# Reshaping a nanobody's interface with a cupin protein

The target is a cupin domain-containing protein from Streptomyces, and the sequence used here may cover only one domain of it. The site in question combines beta strands with neighbouring loops, and the binder is a nanobody (VHH) of 123 residues. Every structure and binding effect described here is computed, not measured.

Target sequence: MTMLRMRRPRARPRRRPRPMDVVVDRITLRPGDSTGWHYHLVPVFAVVLSGTLTRILHDGTVEVSPPGAMFVEAAGRDRVHLGHNPGSEPVVLQIAYALPEGAPLSYEAPAPPLCGPAAEITGVAPGCMTA

Starting nanobody: QVQLQESGGGLVQAGGSLRLSCTTSGLTSRTKTISWFRQAPGEEREFVGAISLIANLKDYADSVKGRFTISRDNAKNTFYLQMNSLKTEDTAVYYCAASRSHETTNPENYDYWGQGTQVTVSS

The predicted pose of the binder on its target:
């Protein structure tokens, strides 16, 4: 017999699982494309499927990733970085990350202190002065 | 449901500047692109520029390159079109649109549209 329809609330679980979006996506950077300076609040896993990606990290380090390269973009507001395609062929990336449902992945940010503005990097070599 | 609303249009003299806003709600991980289009009376809808939401990749029509800049403020769920060095031929209704596709320039790939904001550039 189903008889107990009490209005009394159930004890609340101390913590409910938050909905998480696990995203797997494919991104193409055409010759000259740039992400601009940005950061993430979660790690982003990436594989270069074709082309060669150039990245500038928060400390001015330049990483050049050919096809087959795998990398993780670190999380943190202090990990502002930029990806661009200075080459003549498209760069195709496979990426994966997990975020709370509806949360943005990328946050625009000013260039790190030793780096030039993002507009100066579009289609050209990075303008960072490395330590 | 994705909703978009433009604001910031108005009358401006040639050489002047305006900033348009596109306030969004209901964006999901399936939303890939936010774009600006414009339409002058008697003309077809014309691509102005786009921003890829995952990679922040920005693309612009040749006619506005160097004068217009797209940016975003995630805290306000708002995208901006900064229009500098405005010309009389920039006079149009400006629309923001959202797509679940990475294709940027074809209006048929845009699933959601705002109602538009008028920009009038006088000589």
């Amino acid at each position: 017999m189903t008889m107990l329809r009490m209005r009394r609330p159930r004890a609340r679980p101390r913590r409910r699982p938050r909905p998480m979006d696990v995203v797997v996506d494919r991104i193409t950077l055409r010759p000259g494309d740039s992400t601009g300076w940005h950061y993430h609040l979660v790690p982003v896993f990436a594989v270069v499927l074709s082309g060669t990606l150039t990245r500038i990290l928060h400390d001015g380090t330049v990483e050049v990733s050919p096809p087959g390269a795998m990398f993780v973009e670190a999380a943190g507001r202090d990990r502002v970085h930029l990806g661009h395609n200075p080459g003549s062929e498209p760069v195709v990336l496979q990426i994966a990350y997990a975020l709370p449902e509806g949360a943005p992945l990328s946050y625009e940010a000013p260039a790190p202190p030793l780096c030039g503005p993002a507009a100066e990097i579009t289609g050209v070599a990075p303008g960072c002065m490395t330590a | 449901q994705v909703q978009l609303q433009e604001s910031g249009g108005g009358l401006v003299q040639a050489g002047g500047s305006l900033r348009l806003s596109c306030t969004t709600s209901g964006l999901t991980s399936r939303t890939k692109t936010i774009s600006w289009f414009r339409q002058a009376p008697g003309e077809e809808r014309e691509f102005v520029g786009a921003i890829s939401l995952i990679a922040n990749l920005k693309d612009y029509a040749d006619s506005v390159k160097g004068r217009f800049t797209i940016s975003r403020d995630n805290a306000k769920n708002t995208f901006y079109l900064q229009m500098n060095s405005l010309k009389t031929e920039d006079t149009a209704v400006y629309y923001c649109a959202a797509s679940r596709s990475h294709e940027t320039t074809n209006p048929e790939n845009y699933d959601y549209w705002g109602q538009g904001t008028q920009v009038t550039v006088s000589s």

Residues are numbered sequentially along each chain, not by an antibody scheme. In the starting model, the binder's CDR2 loop rests against target I27, L29, S34 and T35, hydrogen bonds to target S106, and forms salt bridges with target R30 and E108. CDR1 and CDR3 both reach target D25, while the framework meets the target loop running from P104 to E108.

Each mutant carries one substitution and is compared with its parent, the best design up to that point. Substitutions are always in the binder.

## The CDR2 loop

Under the L57->F substitution, interaction with the target is predicted to be disfavoured. Binder L57 lies against target L29, S34 and T35, whereas phenylalanine keeps only T35. A flat, rigid ring apparently follows this surface less well than an aliphatic chain, although both are hydrophobic. Leucine stays.

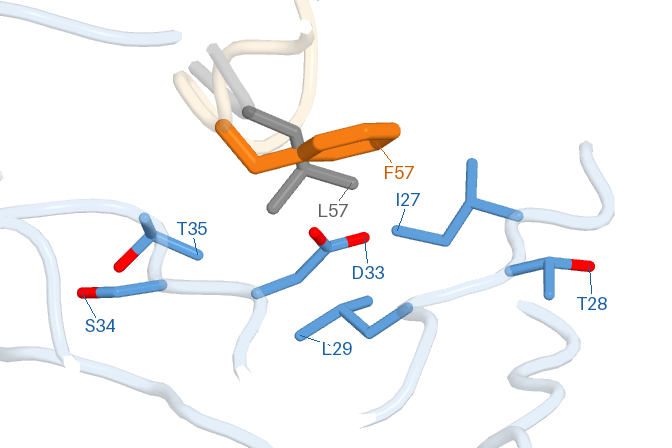
L57->F near target L29, S34 and T35, with the old side chain in gray, the new one in orange and target residues in blue. Throughout, dashed lines are the polar contacts of just the one model drawn; the text counts only contacts that most of the models share.

For I54->L, predicted binding stays put. Isoleucine touches target I27, and leucine extends that contact to target D25, I95 and Y97. Both make the same hydrogen bond from their backbone to target S106. Touching more of the target is evidently not enough in itself, and the parent is kept.

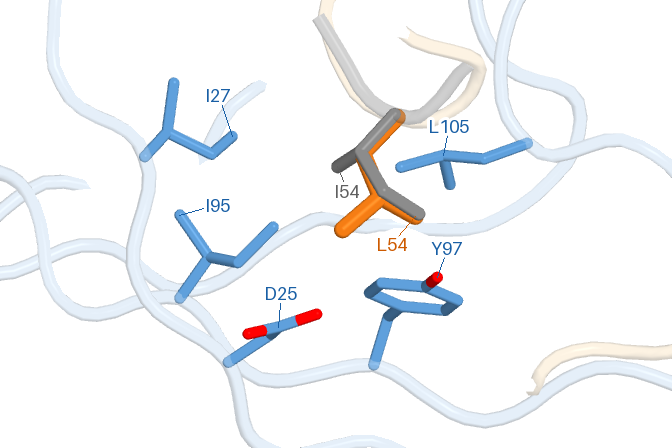
I54->L among target D25, I27, I95 and Y97.

N56->K is expected to weaken binding greatly. Binder N56 leans on target E108 and hydrogen bonds to it, so a positive charge might seem a natural partner for the glutamate. However, the mutant cannot be placed reliably on the target, which leaves no new contacts to explain the loss. Asparagine stays.

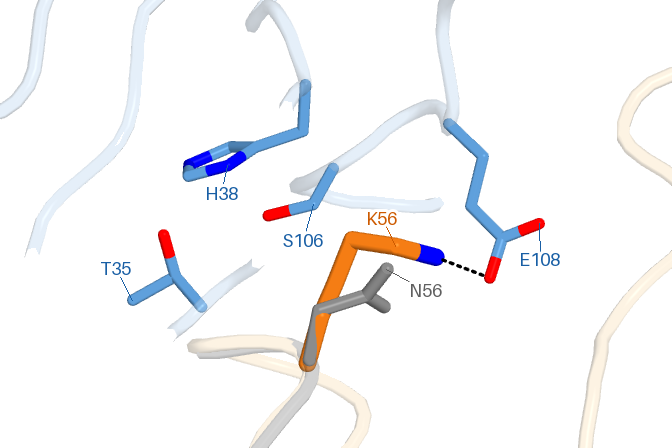
N56->K with target T35, H38, S106 and E108.

There is reason to expect that L57->I makes binding stronger. Isoleucine keeps leucine's contacts with target L29 and T35 and exchanges S34 for D33. The two side chains are the same size, but isoleucine branches closer to the backbone, so the gain probably comes from shape. This mutant becomes the parent.

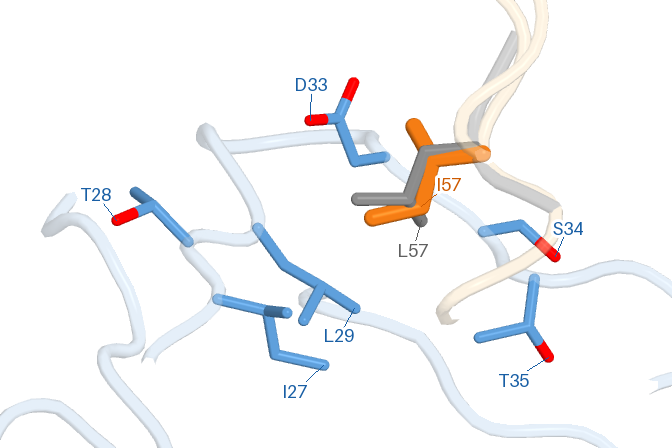
L57->I beside target L29, D33, S34 and T35.

N56->K, now made on the I57 parent, is predicted to give a far looser binder. In this parent, N56 hydrogen bonds to the backbone of target T35 as well as to E108. Lysine does form a salt bridge with E108 and also touches target S106, but the T35 bond disappears. Binder I57 loses T35 too, and binder N74 loses its contact with target P104 and its bond to the S106 backbone. The new charge pair seems a poor trade for this disruption, and the substitution is dropped.

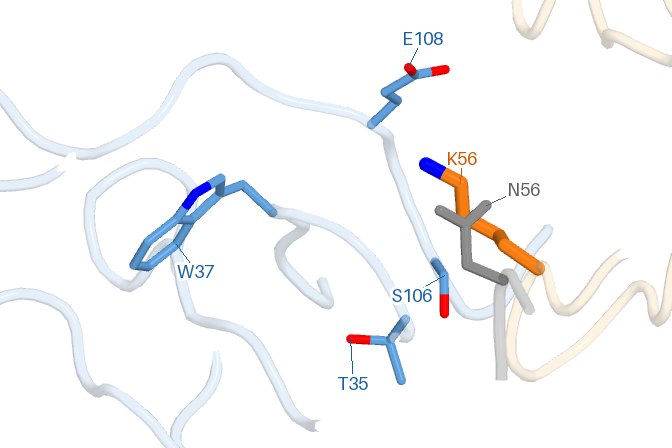
N56->K with target T35, W37, S106 and E108.

With I57->Y, modelled binding suffers severely. Isoleucine fits against target L29, D33 and T35, while the tyrosine mutant yields no trustworthy arrangement to compare. Together with the phenylalanine result, this suggests that the patch accommodates aromatic rings poorly. I57 is retained.

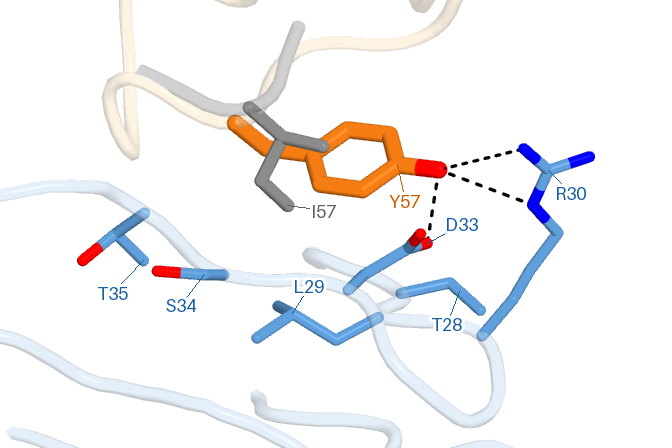
I57->Y near target L29, R30, D33 and T35.

Under A55->D, the interaction is predicted to be strongly disfavoured. Alanine only grazes target I27 and T35, and aspartate does little more, brushing T28 as well. The neighbours change instead: binder I54 loses its contact with target D25, binder N56 loses its bond to the T35 backbone, and binder I57 trades T35 for S34. A carboxylate with no charged partner, next to hydrophobic I27, plausibly unsettles the loop. Alanine stays.

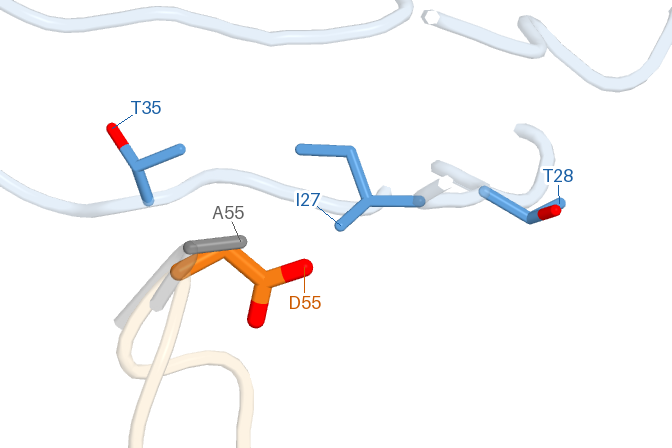
A55->D beside target I27, T28 and T35.

## The CDR1 loop

For binder R30->Y, computed binding stays about where it is. Neither arginine nor tyrosine holds a lasting contact with the target, which probably explains why exchanging a charge for a ring matters so little. The parent is unchanged.

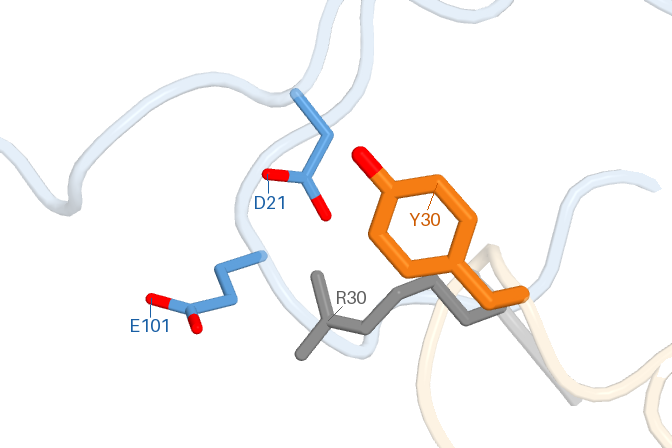
Binder R30->Y with target D21 and E101.

## Where CDR2 meets the target's strands

I54->N is expected to improve binding. In the parent, isoleucine rests against target D25, a charged group with which its side chain cannot hydrogen bond. Asparagine bonds to both D25 and target Y97, sits against Y97 and target L105, and preserves the backbone bond to S106. Binder K32 also gains close contact with D25.

An amide can both donate and accept hydrogen bonds, so it seems better matched to an aspartate and a tyrosine than isoleucine or leucine is. The new parent carries N54 and I57.

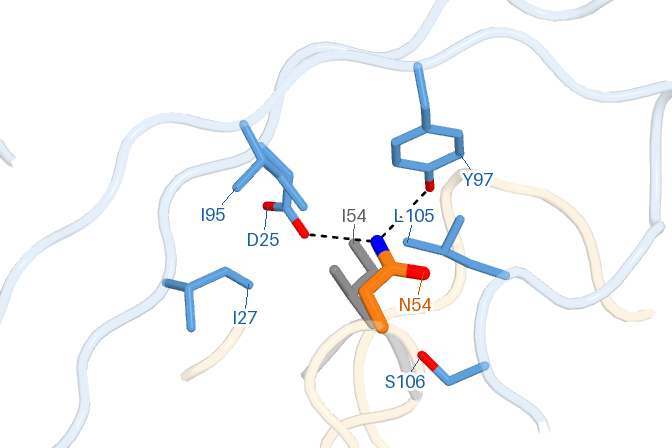
I54->N among target D25, Y97, L105 and S106.

There is reason to expect that A55->I makes binding much weaker. Isoleucine keeps alanine's contact with target I27 and adds L29, while binder I57 picks up target S34. Yet binder N56 loses both its bond to the T35 backbone and its close fit against E108. As with aspartate, a larger residue at 55 appears to disturb its neighbour. The substitution is not kept.

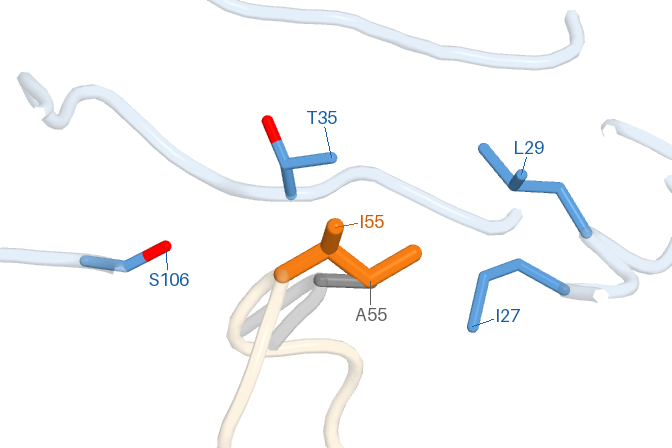
A55->I near target I27, L29, T35 and S106.

Relative to the parent, N54->R likely makes a looser binder, by prediction. Arginine retains asparagine's interactions with target Y97, L105 and S106 but loses the hydrogen bond to D25, and no salt bridge replaces it. The longer chain may be unable to place its charged tip where the aspartate needs it. N54 stays.

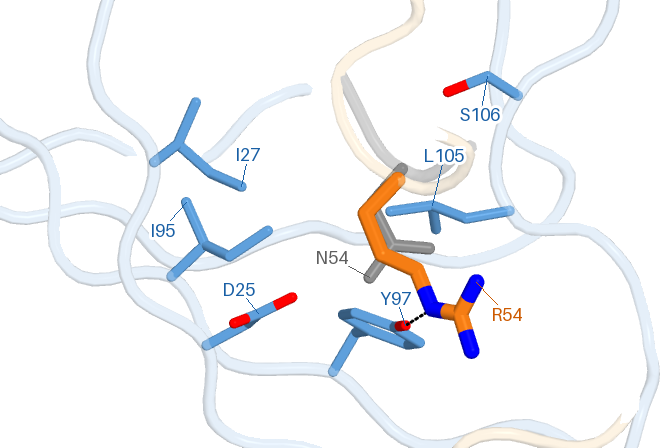
N54->R among target D25, Y97, L105 and S106.

As for A55->F, predicted binding suffers. The ring reaches beyond target I27 to T35, H40, I95 and L105, and binder D59 settles against target R30. In exchange, binder N54 loses its hydrogen bonds to D25 and Y97, and binder K32 loses its close fit with D25. The added contacts may partly offset these losses, which would explain a smaller penalty than with aspartate or isoleucine. Alanine is kept.

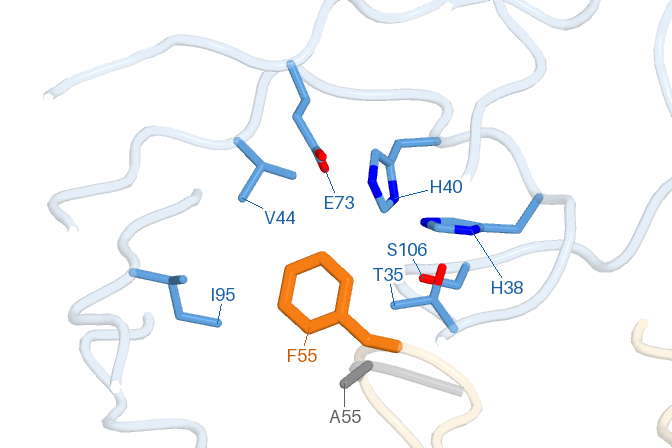
A55->F with target T35, H38, H40 and I95.

## The CDR3 loop

Under H102->M, interaction with the target is computed to be disfavoured. Histidine hydrogen bonds to target D25 and to the backbone of target R26. Methionine merely skims R26, and binder K32 again loses its close fit with D25. The position appears to need hydrogen bonding that methionine cannot supply, and H102 remains.

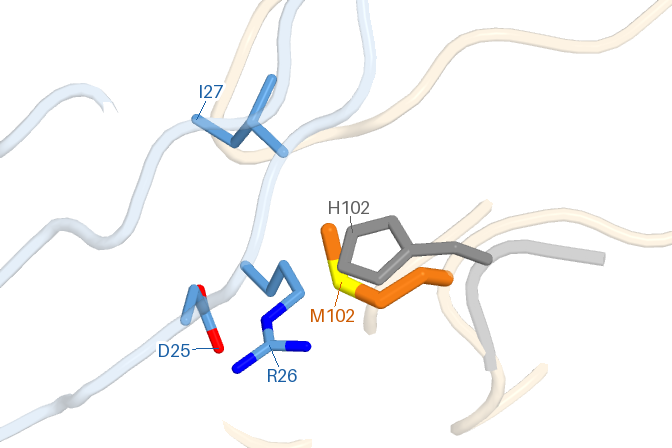
H102->M beside target D25, R26 and I27.

## Around target E108

For I51->S, in CDR2, predicted binding goes down. Isoleucine makes only glancing contact with target E108, and serine has no persistent contact, so the interface hardly explains the result. Isoleucine may help support the loop from within the nanobody. It stays in the parent.

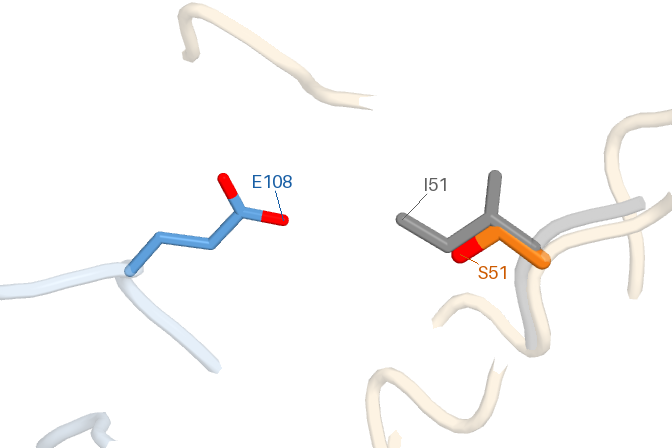
I51->S with target E108.

N56->W is expected to weaken binding sharply. Tryptophan lies against target H38, S106 and E108 but lacks asparagine's hydrogen bonds to E108 and the T35 backbone. Contacts also vanish between binder N54 and target L105, binder R72 and target E108, and binder N74 and target P104. Like lysine, tryptophan seems too large to link the two target loops without displacing other parts of the binder. It is not carried forward.

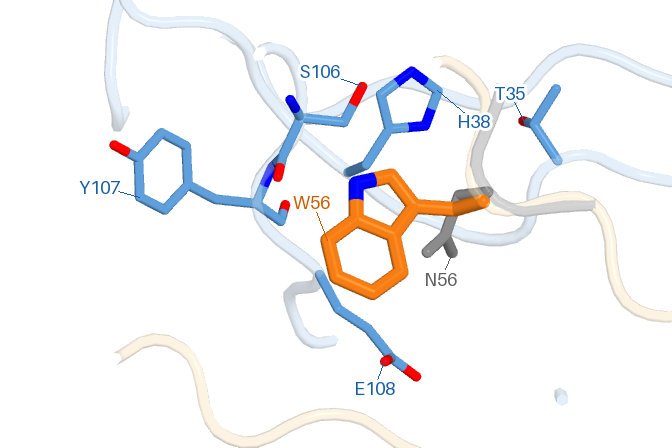
N56->W among target T35, H38, S106 and E108.

## The interface as a whole

The best design carries I54->N + L57->I. It is predicted to bind far better than the starting nanobody, and its interface is modelled with confidence.

Final nanobody: QVQLQESGGGLVQAGGSLRLSCTTSGLTSRTKTISWFRQAPGEEREFVGAISLNANIKDYADSVKGRFTISRDNAKNTFYLQMNSLKTEDTAVYYCAASRSHETTNPENYDYWGQGTQVTVSS

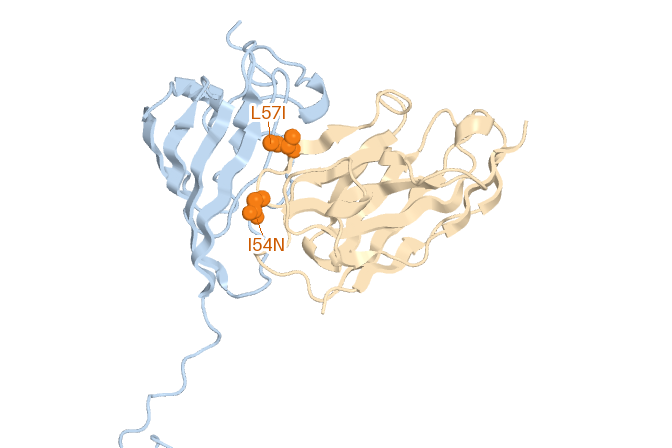
The final complex, with the target in pale blue, the binder in pale orange and the side chains that differ from the start as orange spheres.

The predictions favour an interface carried by compact side chains at binder positions 54 to 57. Position 54 does best with a short amide that bonds to target D25 and Y97, and position 55 with a small alanine next to target I27. At 56, asparagine links the target's T35 backbone to E108. At 57, beta-branched isoleucine suits target L29, D33 and T35.

Around this core, the predictions favour keeping binder I51 and the hydrogen-bonding H102. The model also holds salt bridges from binder K32, K58 and D59 to target D25, E108 and R30 respectively, along with framework contacts from R72 and N74, although none of these positions is varied here.

The changes to avoid are aromatic rings at 57, larger residues at 55 or 56, and replacements at 54 or 102 that give up a hydrogen bond to target D25. On this surface, an added charge pair or hydrophobic contact is not predicted to pay off when it costs the existing hydrogen bonds.